# Fitting a nanobody to a GIY-YIG nuclease family protein

The surface this nanobody covers combines strand residues, a hydrophobic stretch of helix and loops rich in acidic side chains. It belongs to our target, a GIY-YIG nuclease family protein from Actinomycetes.

Target sequence: MTATLPTGPILTVGRLGSLPGAAGRYFHQSLFEAIPWSRRWIFDDADIVTAIYLISDSQDRLRWLGQVNRNDGLPGRLAQHHTSPTKRAVFAKIRILHLADWTPPEAIDTIEGRCADLLQIRQSMRPRVWPSASAWPELVV

Starting nanobody: DVQLQASGGGSVQAGGSLRLSCVASQNISRFLAMGWYRQVPGSQRERVALILLDLIRPAGSVEGRFTISRDNAKNSIYLQMNNLKPEDSAVYYCRATSDPSYWGQGTQVTVSS

This is the structural model for those sequences.
């Protein structure tokens, strides 16, 4: 029996406000007014294919930090999460850091890693592992 | 229960402009997403532009030419269409996204070459 899905920090205005800078030159827009998990179907027509997304529980504690790239886009990734009973039990809200549509995959990885560093979750949300952000100054700024 | 009234369609020469309007019977701020879709006979409706909270997502075929906007005070959304092409000819529908969605009746846009 594995442990329950890790719980991260509360997504305060201050924590969320630090994340657009992680996108650097690839920043397009933040959608940080939370969208209920029950309404995730609203993304089906939005064509979000390059983004960092944050999923929180009903108390705004971070439960998942992830990315999308051009293969499935956001609807496909959210549908995959929804197949998990463990995730369904806790996932309540979605927030998006939307990146330029042509953001290279290696930059998306690096941005995700930078977000994990800004949120200070690499230790507190183990065993989850996020990409290195070591190339962030060269690839993203 | 929301009623949407689309208007502003018409006939225009290629290169011209039109502005579509969609007026809602109720406060539109309650909808997370609203948008414009278009349909030619025999095809499915396709997204033209969506506004999801503050995020604006035009279809690639109209990016740079069409602009969606919203005016909560007038319970309206708009589609400014510039540099129109014959391929843009269709019935244009506004949508307030819900389950099921509310749809306007449509307004015809016809672009002559």
């Amino acid at each position: 029996m594995t442990a329950t899905l890790p719980t991260g920090p509360i997504l305060t205005v201050g924590r969320l406000g630090s994340l657009p800078g992680a996108a650097g030159r690839y920043f397009h827009q933040s959608l940080f007014e939370a969208i209920p998990w029950s309404r995730r179907w609203i993304f089906d027509d939005a064509d979000i294919v390059t983004a960092i997304y944050l999923i929180s529980d009903s108390q705004d504690r971070l439960r998942w930090l992830g990315q999308v790239n051009r293969n499935d886009g956001l609807p496909g990734r959210l549908a995959q999460h929804h197949t998990s009973p463990t995730k369904r039990a806790v996932f309540a809200k979605i927030r998006i850091l939307h990146l330029a549509d042509w953001t290279p995959p290696e930059a998306i990885d690096t941005i995700e890693g930078r977000c994990a560093d800004l949120l200070q979750i690499r230790q507190s949300m183990r065993p989850r592992v996020w990409p290195s952000a070591s190339a962030w100054p060269e690839l993203v700024v | 229960d929301v009623q949407l009234q689309a208007s502003g369609g018409g006939s225009v020469q290629a290169g011209g402009s039109l502005r579509l309007s969609c007026v809602a019977s109720q406060n539109i701020s309650r909808f997370l997403a609203m948008g414009w879709y278009r349909q030619v006979p025999g095809s499915q409706r396709e997204r033209v532009a969506l506004i999801l909270l503050d995020l604006i997502r035009p279809a690639g075929s109209v990016e740079g030419r069409f602009t969606i906007s919203r005016d909560n005070a007038k319970n309206s959304i708009y589609l400014q269409m510039n540099n129109l092409k014959p391929e843009d000819s269709a019935v244009y529908y506004c949508r307030a996204t819900s389950d099921p969605s509310y749809w306007g009746q449509g307004t015809q846009v016809t672009v002559s070459s």

All structures and outcomes here are computed predictions, not measurements. Numbering is sequential along each chain and follows no antibody scheme. Substitutions are always in the binder, and each design builds on the parent sequence, the best so far.

## CDR2 and the edge of CDR3

Q: In the binder's CDR2 loop, L52 rests against target L31, I42 and F43. Binder R57 forms salt bridges with target D47 and D101, hydrogen-bonds to the backbone of A46 and D47, and touches A46 and H98. Is L to I at position 52, with R to L at position 57, bad news for binding?

A: No, good news: predicted binding rises, and both substitutions carry forward. I52 contacts target I35, I42 and F43, while L57 meets target A46 and I48. Hydrophobic fit may outweigh the lost salt bridges, though neither substitution is tested alone. Binder D54 also loses a backbone hydrogen bond to target Q29 and now sits near the like-charged target E33.

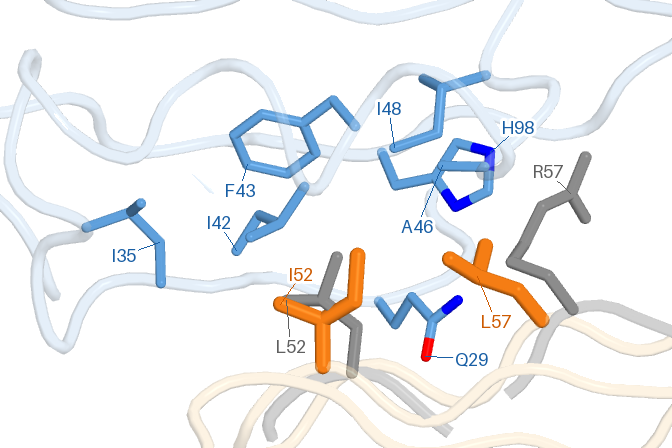
R to L at position 57 and L to I at position 52, with old side chains gray, new ones orange and target residues, including I35, I42, F43, A46 and I48, blue. These views use one predicted model apiece and draw its polar contacts as dashes; only those that persist from model to model count as bonds in the text.

Q: Binder P58 in CDR2 and P100 in CDR3 make no consistent target contact. Does the design with P to Y at position 58 and P to E at position 100 show enhanced affinity?

A: Yes, predicted affinity is enhanced, and this becomes the parent sequence. Y58 finds no lasting partner, and E100 only grazes target W41. These contacts do not explain the gain; removing prolines may let the loops settle differently.

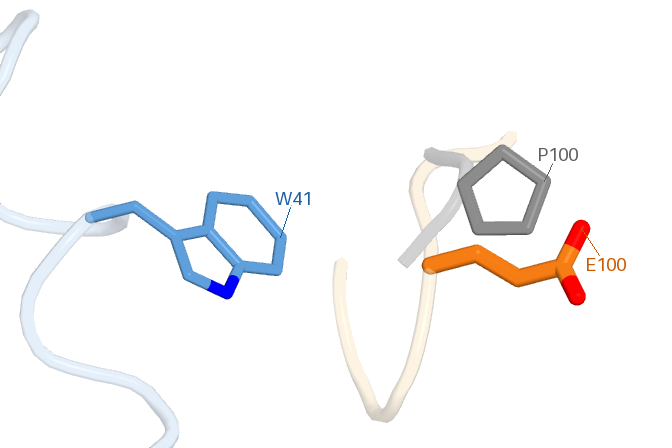
P to E at position 100 beside target W41, with the old binder overlaid on the new pose.

Q: Binder D54 lies near target E33, and binder S101 brushes target W41. How would you expect D to S at position 54 and S to T at position 101 to affect complex formation?

A: It is predicted to be essentially unaffected, so the parent sequence stays. S54 hydrogen-bonds to target E33 and the S30 backbone, while T101 still brushes target W41. Losses elsewhere, including binder L57's contact with target I48, may offset the new bonds.

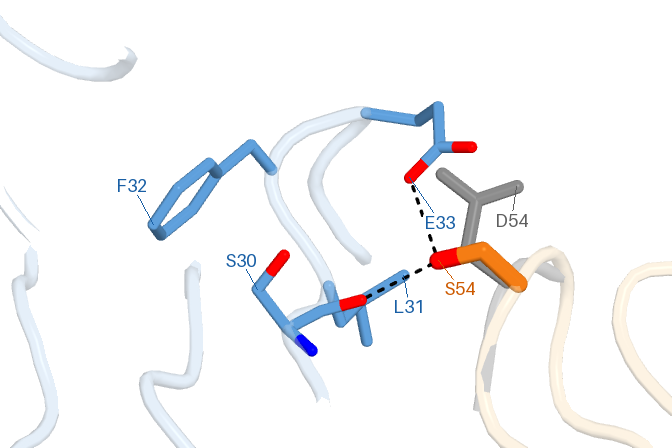
D to S at position 54, with target S30, L31, F32 and E33.

Q: Binder D54 still faces target E33, while binder D99 skims target R39 and W41. Does binding rise after D to M at position 54 and D to Q at position 99?

A: No, predicted binding falls, and neither is kept. M54 makes only glancing contact with target Q29, S30 and L31, and Q99 hydrogen-bonds to target R39. Methionine may suit this polar spot poorly, or the negative charge near target R39 may be missed.

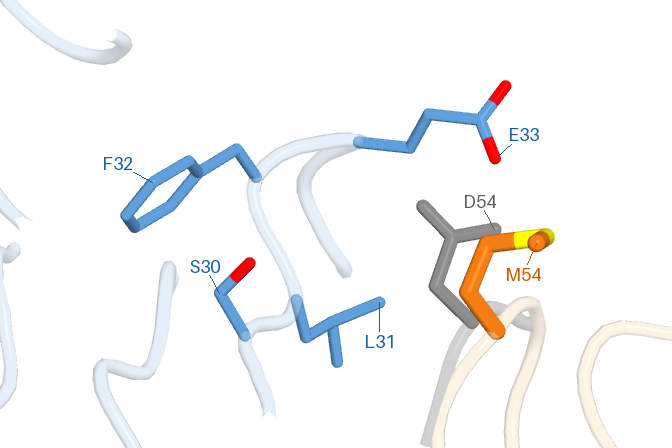
D to M at position 54, with target S30 through E33.

## Against the target's strand and helix

Q: Binder L55 lies against target Q29 and L31, and binder S101 lightly touches target W41. Is L to G at position 55, with S to R at position 101, bad news for binding?

A: Yes, predicted binding suffers greatly, and the design is dropped. The binder cannot be placed reliably, so its new contacts are unknown. Glycine may sacrifice packing and loosen CDR2, but the arginine could also be responsible.

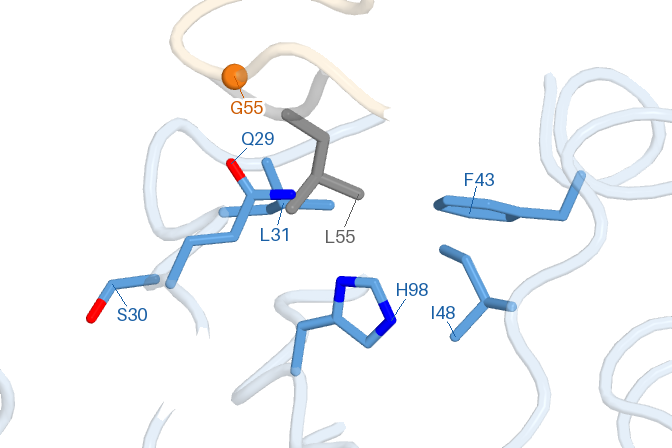
L to G at position 55, with target residues including Q29, S30 and L31.

Q: Binder I52 nestles among target I35, I42 and F43, and binder D54 neighbours target E33. Do I to V at position 52 and D to Y at position 54 enhance affinity over the parent sequence?

A: No, modelled affinity is sharply diminished, and both are discarded. V52 keeps the same partners, while Y54 merely skims target Q29, L31 and E33. Valine may fill the space less completely, and tyrosine may add bulk without useful packing.

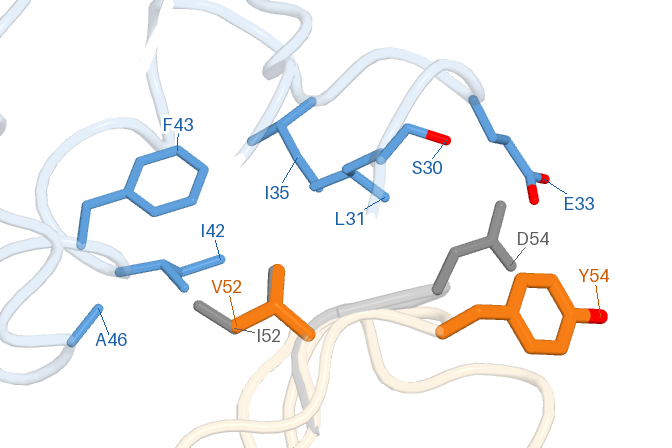
I to V at position 52 and D to Y at position 54, with target residues including E33, I35, I42 and F43.

Q: Binder D54 is near target E33, binder T97 contacts target W41 and I42, and binder S98 hydrogen-bonds through its backbone to target R39. What do you predict for complex formation after D to S at position 54, T to S at position 97 and S to Y at position 98?

A: Complex formation is predicted to be favoured, and all three join the parent sequence. S54 hydrogen-bonds to target E33 and the S30 backbone, S97 touches target W41, and Y98 keeps the backbone bond. Binder L57 loses target I48. Relieving charge repulsion plausibly helps, but S54 brings no net gain when paired with T101, so the CDR3 substitutions may contribute.

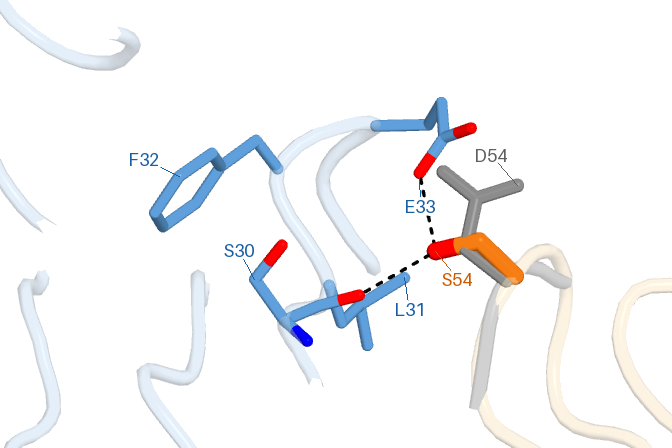
D to S at position 54, beside target S30, L31, F32 and E33.

Q: Binder I52 contacts target I35, I42 and F43, while the backbones of binder I56 and Y98 bond to target Q29 and R39, respectively. Does binding rise after I to L at position 52, I to S at position 56 and Y to W at position 98?

A: No, computed binding falls steeply, and the parent sequence stands. L52 adds target L31, and the backbone hydrogen bonds survive. The contacts leave this loss unexplained.

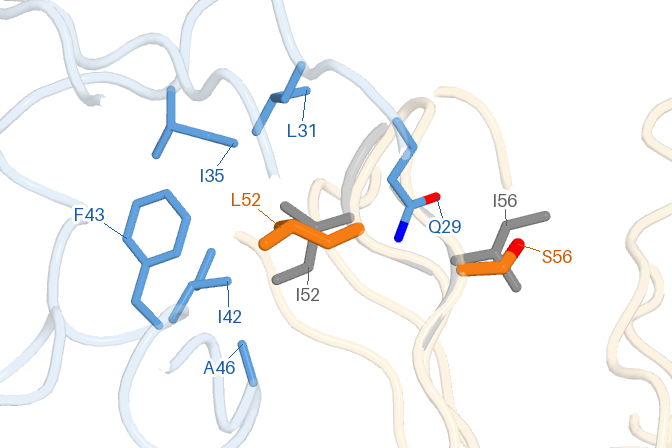
I to L at position 52 and I to S at position 56, with target residues including Q29, L31, I35 and I42.

## Around the target's acidic loop

Q: Binder L50 leans on target A46, and binder I56 makes a backbone hydrogen bond to target Q29. Is L to V at position 50, with I to T at position 56, bad news for binding?

A: Yes, predicted binding suffers, so neither carries forward. T56 retains its bond, but V50 has no stable contact, and binder R47 loses its hydrogen bond to the target A46 backbone. Valine is probably too short to reach this loop, although T56 may share the cost.

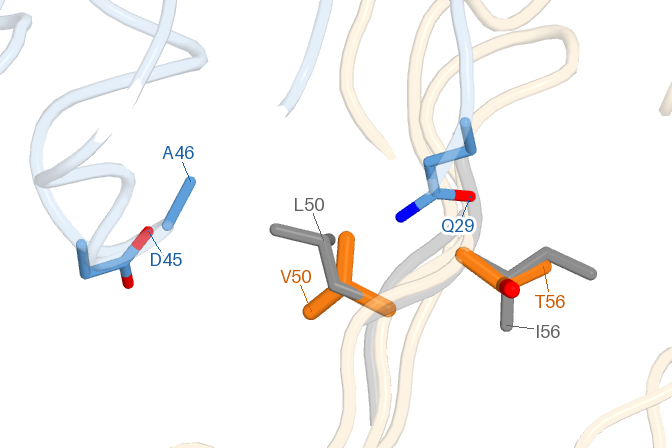
I to T at position 56 and L to V at position 50, with target Q29, D45 and A46.

Q: Binder L55 covers target Q29, S30 and L31, and binder R95 forms a salt bridge with target D45. Does the design with L to S at position 55 and R to A at position 95 show enhanced affinity?

A: No, expected affinity is greatly diminished, and the design is set aside. S55 retains only target L31, and A95 has no steady partner. Binder Y37 and R47 also rearrange their hydrogen bonds around target D45. Reduced strand packing and the missing salt bridge are both plausible causes.

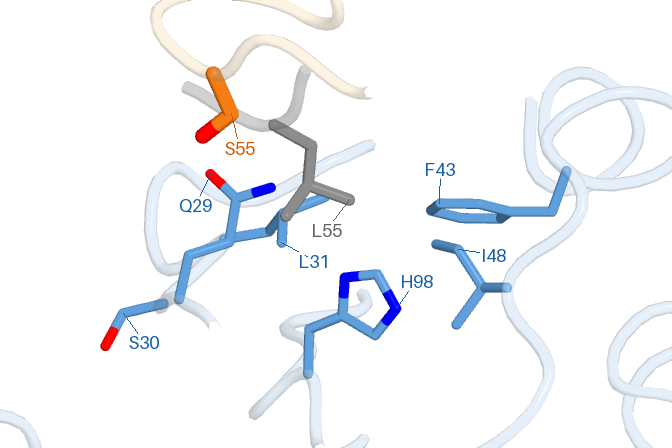
L to S at position 55, with target residues including Q29, S30 and L31.

## The hydrophobic patch and its rim

Q: Binder I52 sits against target I35, I42 and F43, and binder E100 grazes target W41. What happens to complex formation with I to M at position 52 and E to L at position 100?

A: It is predicted to be disfavoured, leaving the parent sequence unchanged. M52 additionally reaches target L31, while L100 still only grazes target W41. Flexible methionine may fit less snugly than isoleucine, or leucine may be poorly suited to the interface's edge.

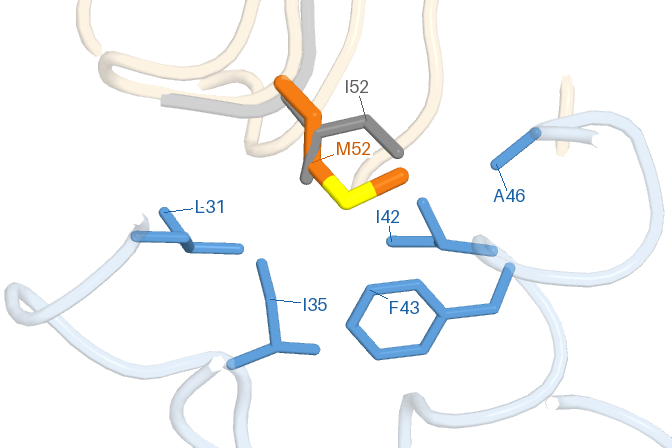
I to M at position 52, with target L31, I35, I42, F43 and A46.

Q: Binder L32 in CDR1 touches target I35, R39 and I42, and binder I52 meets target I35, I42 and F43. Does binding rise after L to Y at position 32 and I to R at position 52?

A: No, predicted binding drops severely, and neither is retained. No dependable arrangement of the complex emerges. Burying arginine's charge among hydrophobic side chains is a likely problem, though the tyrosine's effect cannot be separated.

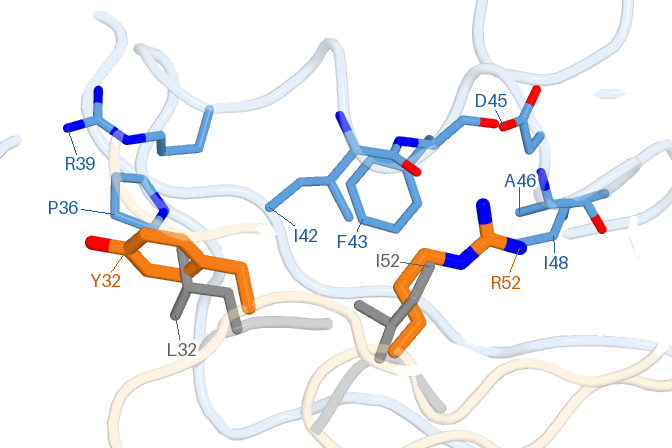
I to R at position 52 and L to Y at position 32, overlaid on the earlier pose, with target residues including R39, I42 and F43.

Q: Binder A33 only just reaches target I42, and binder S97 rests on target W41. Is A to Y at position 33, with S to E at position 97, bad news for binding?

A: Yes, modelled binding suffers badly, and the parent sequence remains. Y33 presses against target I42 and E97 still contacts target W41, so the contacts offer no clear cause. Crowding, or an added negative charge near the acidic loop, might be responsible.

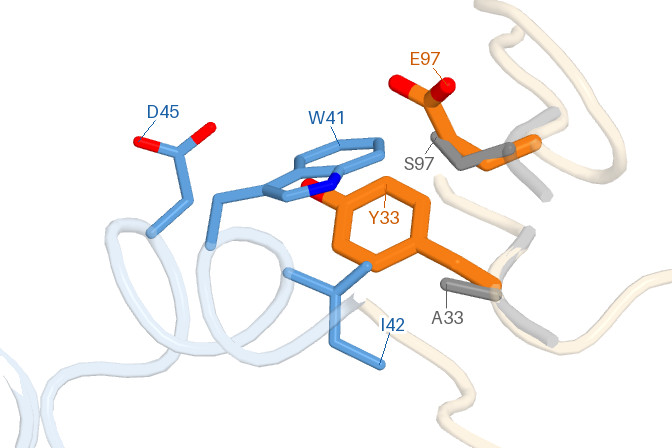
S to E at position 97 and A to Y at position 33, with target W41, I42 and D45.

Q: Binder S54 hydrogen-bonds to target E33 and the S30 backbone, while binder D99 brushes target R39 and W41. Do S to I at position 54 and D to S at position 99 enhance affinity?

A: No, predicted affinity is much diminished, and both are dropped. I54 trades the hydrogen bonds for faint contact with target Q29, S30 and L31, while S99 brushes the same neighbours as before. The lost bonds probably matter, and the lost charge may too.

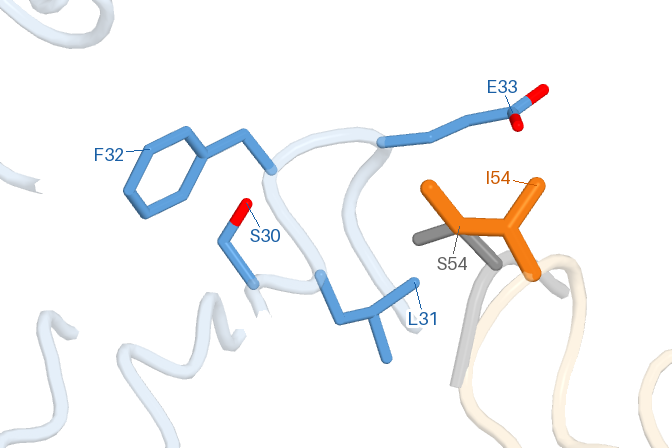
S to I at position 54, with target S30 through E33.

Q: Binder L32 contacts target I35, R39 and I42, binder L57 touches target A46, and binder D99 skims target R39 and W41. How does complex formation respond to L to Y at position 32, L to F at position 57 and D to W at position 99?

A: It is predicted to be disfavoured, so none is kept. Y32 meets target I35, P36 and I42; F57 meets target A46, I48 and H98; and W99 lies against target R39. However, hydrogen bonds disappear between binder S54 and target E33, and between binder R47 and the target A46 backbone. The larger rings may gain packing at the expense of polar alignment.

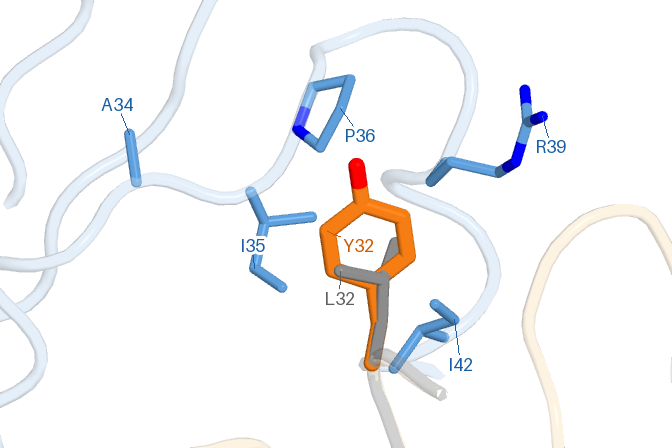
L to Y at position 32, with target A34, I35, P36, R39 and I42.

## The whole interface

The best design overall carries I52, S54, L57, Y58, S97, Y98 and E100. It is predicted to bind far better than the starting nanobody, with a confidently modelled interface.

Final sequence: DVQLQASGGGSVQAGGSLRLSCVASQNISRFLAMGWYRQVPGSQRERVALIILSLILYAGSVEGRFTISRDNAKNSIYLQMNNLKPEDSAVYYCRASYDESYWGQGTQVTVSS

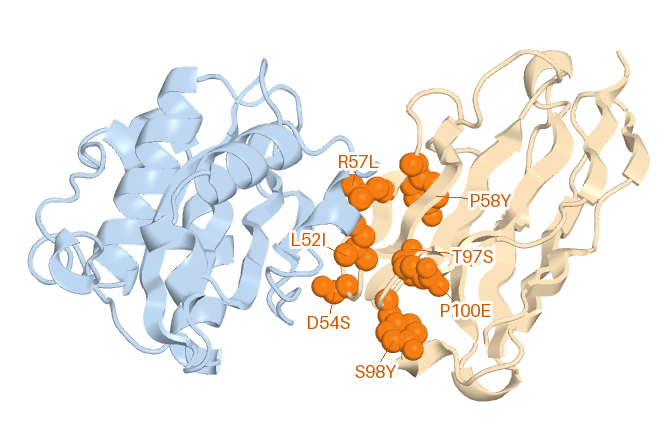
The final complex, with the target pale blue, the binder pale orange and side chains that differ from the start as orange spheres.

Because every design combines substitutions, preferences at single positions remain inferences. The predictions favour a core of medium-sized hydrophobic side chains: binder I52 against target I35, I42 and F43, flanked by binder L32 and L53. They also favour leucine at binder position 55 along the target's strand, and at positions 50 and 57 over target A46.

Around that core, they favour a small hydrogen-bonding residue at binder position 54 facing target S30 and E33, and binder Y37, R47 and R95 engaging target D45. Binder positions 33 and 97 stay small beside the helix, while the backbones at 56 and 98 bond to target Q29 and R39.

The predictions discourage designs that put a charge at binder position 52, place bulky hydrophobic residues at 54, shorten 50, 55 or 95, or replace D99. Extra contacts alone do not reliably improve predicted binding.